Client: The target is a bacterial Gcp-like domain-containing protein, possibly just one domain of it. Its site is mostly helical, with hydrophobic side chains among polar and charged ones.

Target sequence: MYLLIDNSPNDKIILYYCLDTDWIQSQYERDNRSLMEIVENLLLSINKKLPDLQGLAVVVGKGKFTATRIATTLVNTLSFALKIPVVAVDDFNPNLIKEIKASPVGQYVSAQYSAPANIGGVKQ

Starting minibinder, 72 residues: QEEEEEEEEEYEENIKSLVEILREFDKLVKNDDDEKAFKKFLKMAKKSGLYKLYKIFKSEWDDDDDDDDDDQ

Backbone model:
Amino acid sequence: MYLLIDNSPNDKIILYYCLDTDWIQSQYERDNRSLMEIVENLLLSINKKLPDLQGLAVVVGKGKFTATRIATTLVNTLSFALKIPVVAVDDFNPNLIKEIKASPVGQYVSAQYSAPANIGGVKQ
Amino acid sequence: QEEEEEEEEEYEENIKSLVEILREFDKLVKNDDDEKAFKKFLKMAKKSGLYKLYKIFKSEWDDDDDDDDDDQ
Repeated sequence: MYLLIDNSPNDKIILYYCLDTDWIQSQYERDNRSLMEIVENLLLSINKKLPDLQGLAVVVGKGKFTATRIATTLVNTLSFALKIPVVAVDDFNPNLIKEIKASPVGQYVSAQYSAPANIGGVKQ
Repeated sequence: QEEEEEEEEEYEENIKSLVEILREFDKLVKNDDDEKAFKKFLKMAKKSGLYKLYKIFKSEWDDDDDDDDDDQ
């Protein structure tokens, strides 16, 4: 299965998961649960375990830096532990599985936007 | 084959340890500022033998002196 974590909204956490071909969205109210507990609760609710994960994605560049750091730390740690690919995206998209599969295992994401610096750039 | 099964059991135990560390990290962020919480996370990862993970996050968060020497 594949998992996208969107910790960017101020009032909720959005998890997208794909067991086969279709993406399912689940939303969670922010409370005293950790992001990792919410991920674990999702997996338990669909009778899945962490080793069932085949790839990860995380939303960056939208939310508060702290919320993004929590999410990238989580997916990088899981990517390292499970030896699965991870990508950073700016939003959900239907091509997400292809992007994840194209990422080499051992490549990690950053909470800081790592996009090329093209600020008003016309050079080159 | 038995060596591969032992490695698989250590792999699963490492996953459990990582999950516990991730739960504590989120709680630390809620109680402390981001830098203190992240430093505690790195120490927990190092104690759990996850040195590669420590190296990955150290380069993102810490650009000052390297710590070739550890206290342990």

How are the mutants judged?

Consultant: The structures and effects on binding are all computed, with no experimental measurement behind them. Every swap is in the binder, and each mutant is built on and compared with the baseline, the best design so far.

Client: What do Y11A, F25V, D34E and F57K do?

Consultant: Predicted affinity decreases, so the baseline stays. Binder Tyr11 lies against target Ala81 and Leu82, Phe25 against target Ile70 and Thr73, and Phe57 against target Thr73 and Asn76. Removing these rings plausibly costs packing, but the mutant has no reliable pose to confirm it.

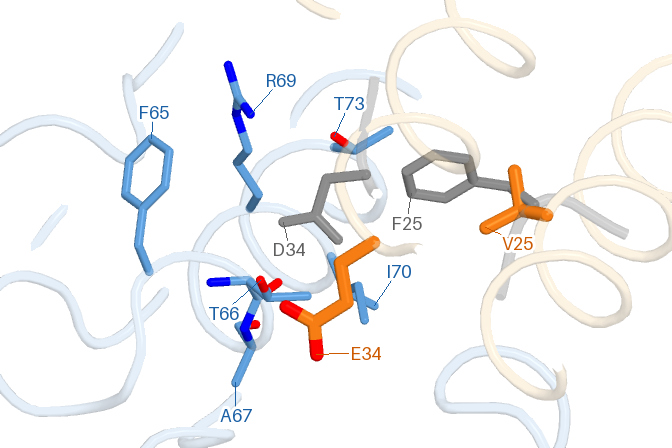
D34E and F25V laid onto the earlier pose, with old side chains gray, new ones orange, and target residues, including Thr66 and Ile70, blue. Dashes in these pictures mark polar contacts in a single prediction; a bond that most other predictions lack is treated as absent in the text.

Client: And R23E, F25S, K30R and F57N?

Consultant: They are expected to hurt and are dropped. The mutant's placement is uncertain, but binder Arg23 originally forms a salt bridge with target Glu40, which a glutamate could repel. Both phenylalanines also give way to small polar residues.

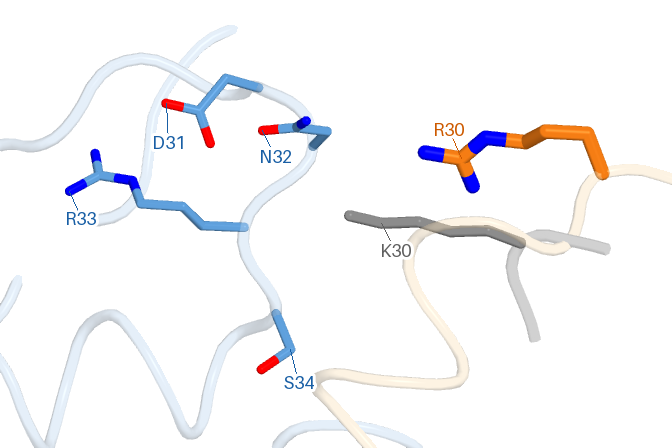
K30R laid onto the earlier pose, near target Asp31 and Asn32.

Client: What about R23K with F25Y?

Consultant: The pair is predicted to boost binding and becomes the baseline. Binder Lys23 keeps the salt bridge to target Glu40, and Tyr25 covers target Ile70 and Thr73 as phenylalanine does. Charge and ring are preserved, but the contacts don't explain the gain.

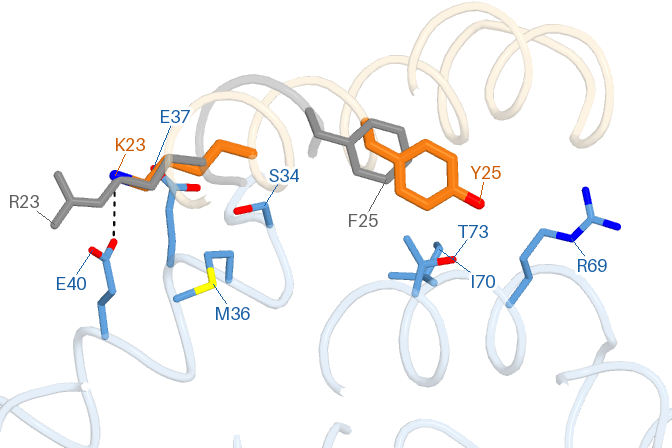
R23K and F25Y with target Glu40, Ile70 and Thr73.

Client: How do Y11E, K23R, D26E and I56V fare?

Consultant: Predicted affinity is essentially unchanged, so none is kept. The longer binder Glu26 adds packing against target Leu35 and Ile70 and a hydrogen bond to the target's Met36 backbone. That may be offset elsewhere: binder Val56 misses target Phe80, and binder Lys30 loses hydrogen bonds to the target backbone.

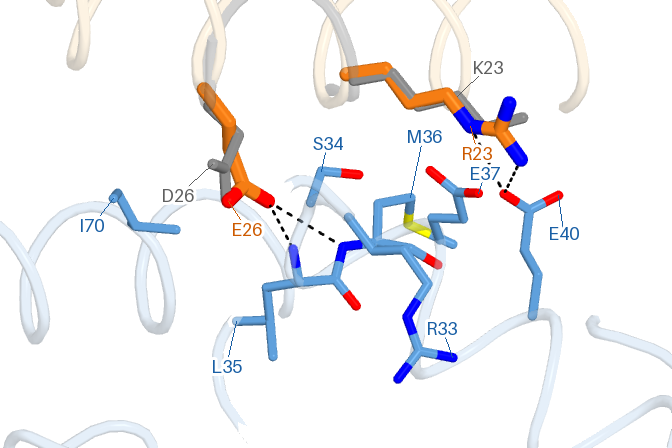
D26E and K23R with target Leu35, Met36 and Glu40.

Client: What comes of L22A and D66S?

Consultant: A predicted loss, and both are discarded. Binder Leu22 nestles among target Met36, Thr73, Leu74 and Thr77, while binder Asp66 has no lasting contact. Alanine probably leaves a hollow, though no trustworthy pose shows it.

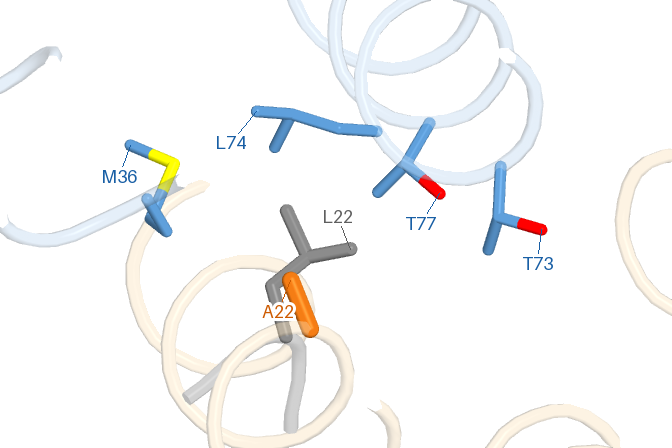
L22A with target Met36, Thr73, Leu74 and Thr77.

Client: And E8G, L18A, D26E and D64Q?

Consultant: Predicted affinity increases, and all four carry forward. Binder Glu26 again hydrogen-bonds to the backbone of target Leu35 and Met36. Binder Ala18 only grazes target Thr77 and Ala81, where leucine packs, and binder Leu22 now reaches target Leu78. Since the earlier mutant with D26E is neutral, the smaller residue 18 may help the first helix settle, but no swap is isolated.

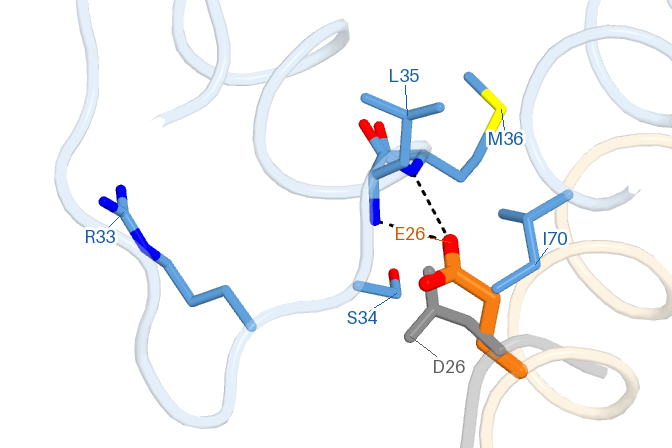
D26E with target Ser34, Leu35, Met36 and Ile70.

Client: What happens with L22A, E26F, F38G and F57Y?

Consultant: This mutant is predicted to bind far worse and is set aside. Without a dependable pose, the reasons are inferred: binder Leu22 loses its bulk, phenylalanine cannot make Glu26's side-chain hydrogen bonds, and glycine removes the ring resting on target Arg69.

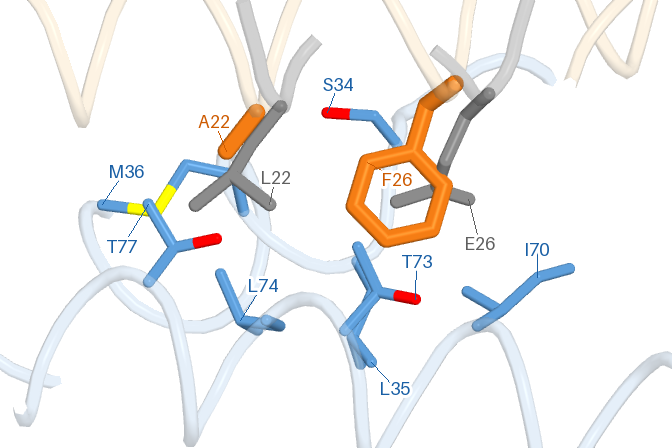
E26F and L22A with target Leu35, Met36 and Leu74.

Client: How about Y11P, D34P, A45L and W61F?

Consultant: Predicted binding holds about level, and the baseline stands. Binder Pro11 gives up target Leu82, and Pro34 keeps target Thr66 but loses Arg69. Binder Leu45 stays off the target, while Phe61, like tryptophan, just brushes target Arg69. The lost contacts are either cheap or compensated.

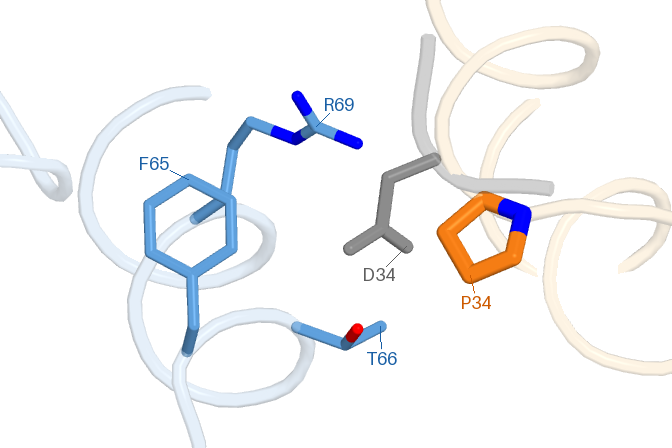
D34P with target Phe65, Thr66 and Arg69.

Client: And E3L, E26V, K30L and Q64R?

Consultant: Together they are predicted to diminish binding, so none stays. Binder Val26 retains only target Ser34, losing glutamate's hydrogen bonds to the backbone. Binder Arg64 also brings positive charge close to target Arg69. Either could contribute.

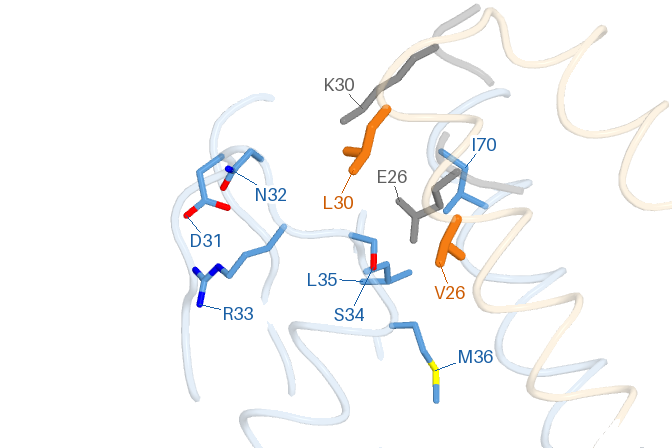
E26V and K30L with target Ser34, Leu35 and Met36.

Client: What do E3A, K30E, L53P and E60V give?

Consultant: No appreciable change in predicted affinity, and no new baseline. Binder Pro53 keeps target Phe80 but leaves Thr77, and binder Glu35 loses its salt bridge to target Arg69. Binder Val60 skims a broader patch than glutamate, including target Thr73 and Asn76, which might compensate.

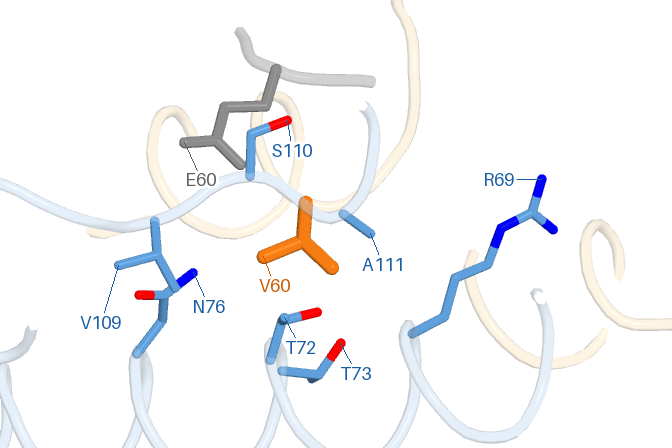
E60V near target Thr73, Asn76 and Ser110, with the old binder laid onto the new pose.

Client: What about E35D, F38Y, F57L and D63A?

Consultant: These are expected to help, and they join the baseline. Binder Asp35 preserves the salt bridge to target Arg69, while Tyr38 stays against that arginine and extends to target Thr73. Binder Leu57 makes lighter contact with target Asn76, so a ring seems dispensable there. Tyrosine's extra packing may contribute, but the credit belongs to the group.

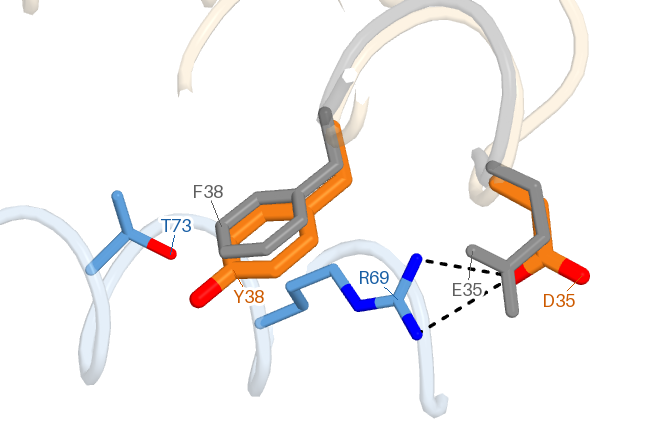
F38Y and E35D with target Arg69 and Thr73.

Client: And K23M with L53I?

Consultant: Predicted affinity decreases, so neither is retained. Binder Met23 still lies along target Met36 and Glu37, but lacks the charge to pair with target Glu40. Binder Ile53 trades target Thr77 for Asn76 and Tyr108. The missing salt bridge is a likely cause, though the repacking could matter too.

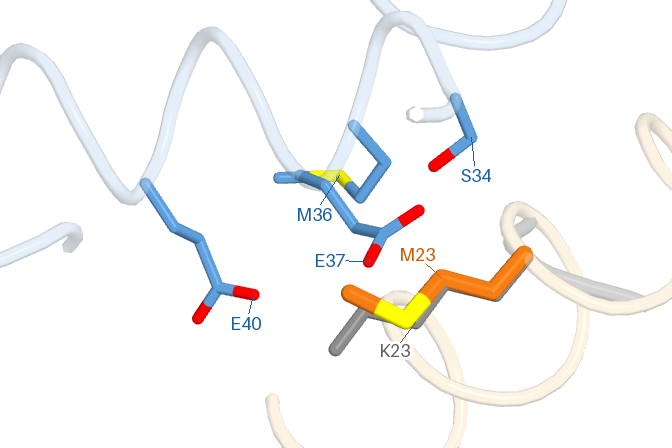
K23M with target Met36, Glu37 and Glu40.

Client: What does A45L do alone?

Consultant: It brings a predicted gain and is carried forward. Neither alanine nor leucine at this position in the binder's second helix has a steady hold on the target. Binder Leu53 gains target Tyr108, while binder Phe41 leaves target Thr77. The effect therefore seems indirect, perhaps through packing between the binder's own helices.

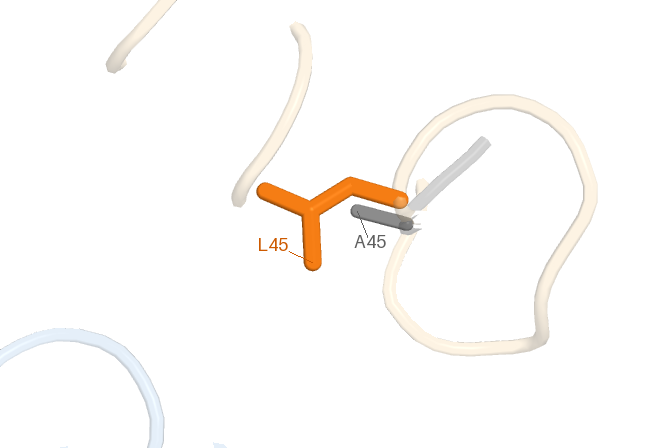
A45L, with no target residue near enough to draw.

Client: How do A18L and D34P fare?

Consultant: They are expected to hurt badly and are dropped. Binder Pro34 forfeits aspartate's hydrogen bond to target Thr66 and the backbone hydrogen bond to target Arg69. Binder Leu18 presses on target Thr77, while binder Leu22 loses target Leu78, as though the extra bulk props the helix away. Both swaps may matter.

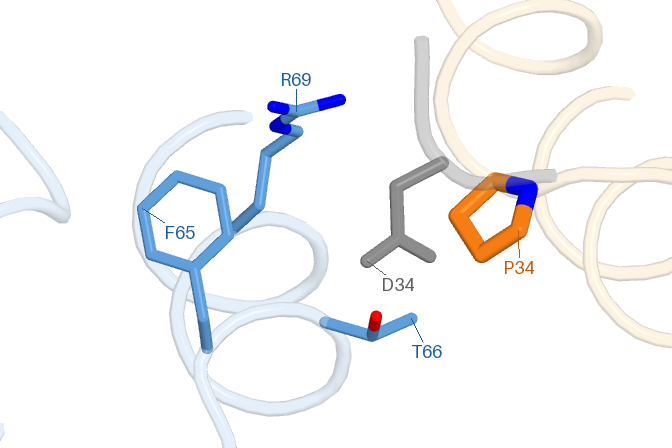
D34P beside target Phe65, Thr66 and Arg69.

Client: And I15L?

Consultant: The mutant is predicted to bind worse, so isoleucine stays. Binder Ile15 fits against target Leu50, Ala81 and Leu82, whereas leucine exchanges Ala81 for Pro51. Binder Leu53 also loses target Tyr108. With side chains so alike in size and hydrophobicity, shape probably decides it.

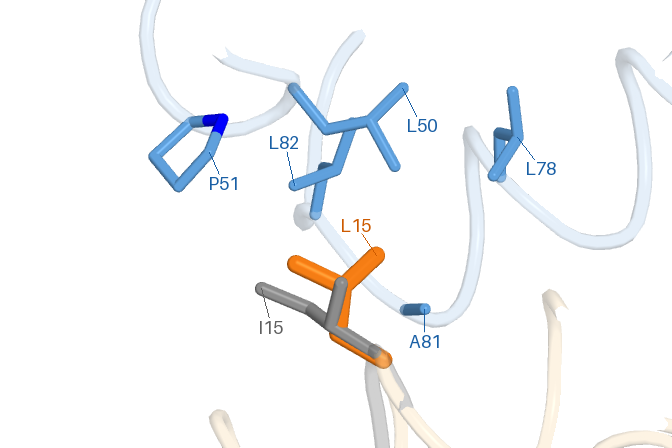
I15L with target Leu50, Pro51, Ala81 and Leu82.

Client: What about Y11P with A18L?

Consultant: A large predicted loss, leaving the baseline in place. The binder shifts: its Pro11 lacks tyrosine's contact with target Leu82, its Ile15 leaves target Leu50 and Leu82, and its Leu22 leaves target Met36. Both mutants restoring Leu18 fare very poorly, while Y11P and D34P appear together in a neutral one. That points to A18L, although A45L may mask a cost of the prolines there.

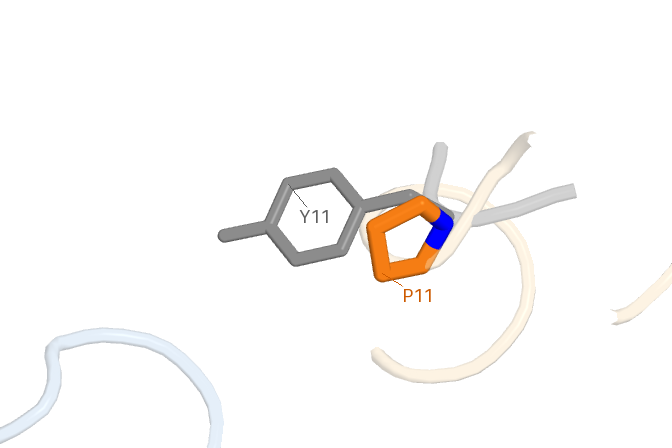
Y11P, with the old binder laid onto the new pose and no target residue near enough to draw.

Client: And I15L together with D62E?

Consultant: The pair is predicted to diminish binding and is not kept. Binder Leu15 again trades target Ala81 for Pro51, while binder residue 62 has no stable contact as either acid. I15L alone seems enough to explain it.

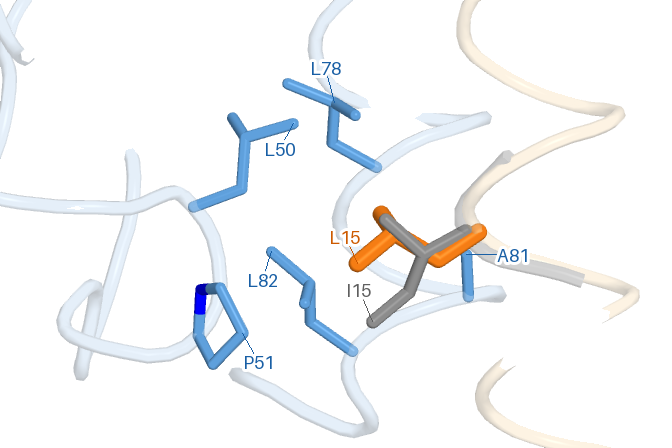
I15L beside target Leu50, Pro51, Ala81 and Leu82.

Client: What do K40R and K55E do?

Consultant: They leave predicted affinity about where it is, so the baseline holds. Neither binder position engages the target before or after, which may be why even a charge reversal is tolerated.

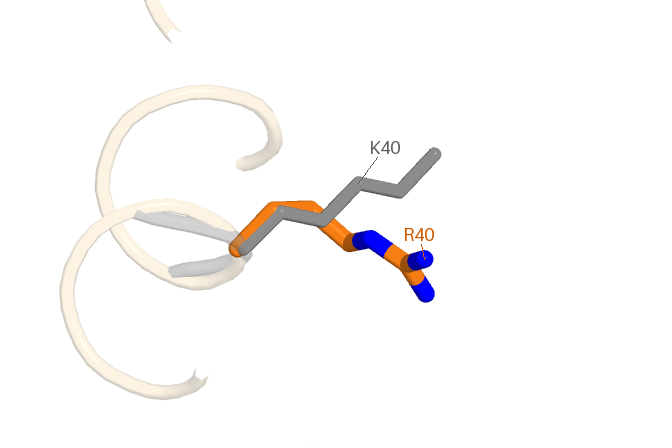
K40R, with no target residue close enough to show.

Client: And L50D?

Consultant: Predicted affinity decreases sharply, and leucine stays. The binder's Leu50 sits in a loop and rests on target Phe80, a contact that aspartate loses. A carboxylate is a poor partner for that hydrophobic ring and might also unsettle the binder's own packing.

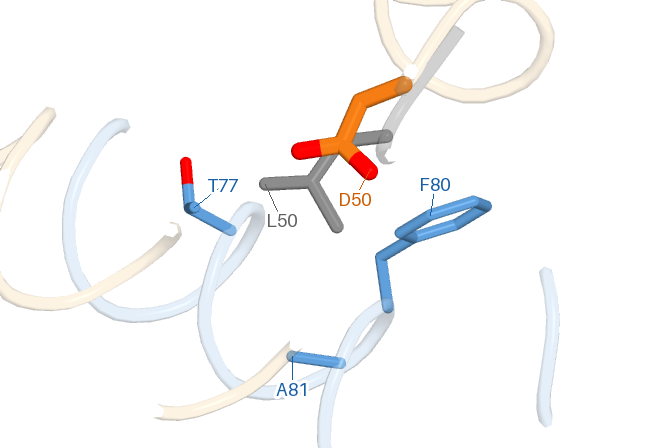
L50D with target Thr77, Phe80 and Ala81.

Client: Which design is best overall?

Consultant: The baseline reached with A45L, which is predicted to bind far better than the start. It carries E8G, L18A, R23K, F25Y, D26E, E35D, F38Y, A45L, F57L, D63A and D64Q.

Final sequence: QEEEEEEGEEYEENIKSAVEILKEYEKLVKNDDDDKAYKKFLKMLKKSGLYKLYKILKSEWDAQDDDDDDDQ

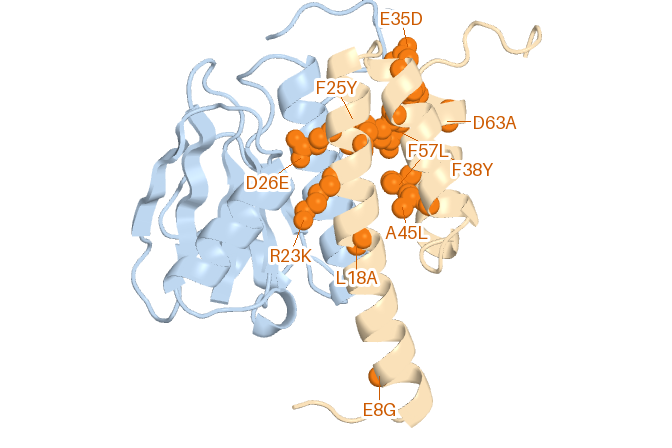
The whole final complex, target pale blue and binder pale orange, with side chains that differ from the start as orange spheres.

Client: So what does this target want from a binder?

Consultant: The predictions favor a closely fitted hydrophobic face on the binder's first helix: Ile15 against target Ala81 and Leu82, a small residue at 18, Leu22 among target Met36, Leu74 and Leu78, and a ring at 25 over target Ile70 and Thr73. Binder Leu50 and Leu53 cover target Phe80, and leucine at binder position 45 appears to help indirectly.

Around that face, they favor a positive residue at binder position 23 for target Glu40, and glutamate at 26 to reach the backbone of target Leu35 and Met36. Binder Asp34 serves target Thr66, while binder Asp35 and Tyr38 meet target Arg69 with an opposite charge and a ring.

Single swaps argue most directly against aspartate at binder position 50 and leucine at 15. Less certainly, because the swaps come in groups, the predictions also disfavor enlarging 18, shrinking 22, removing the positive charge at 23, making 26 hydrophobic, and placing positive charge beside target Arg69.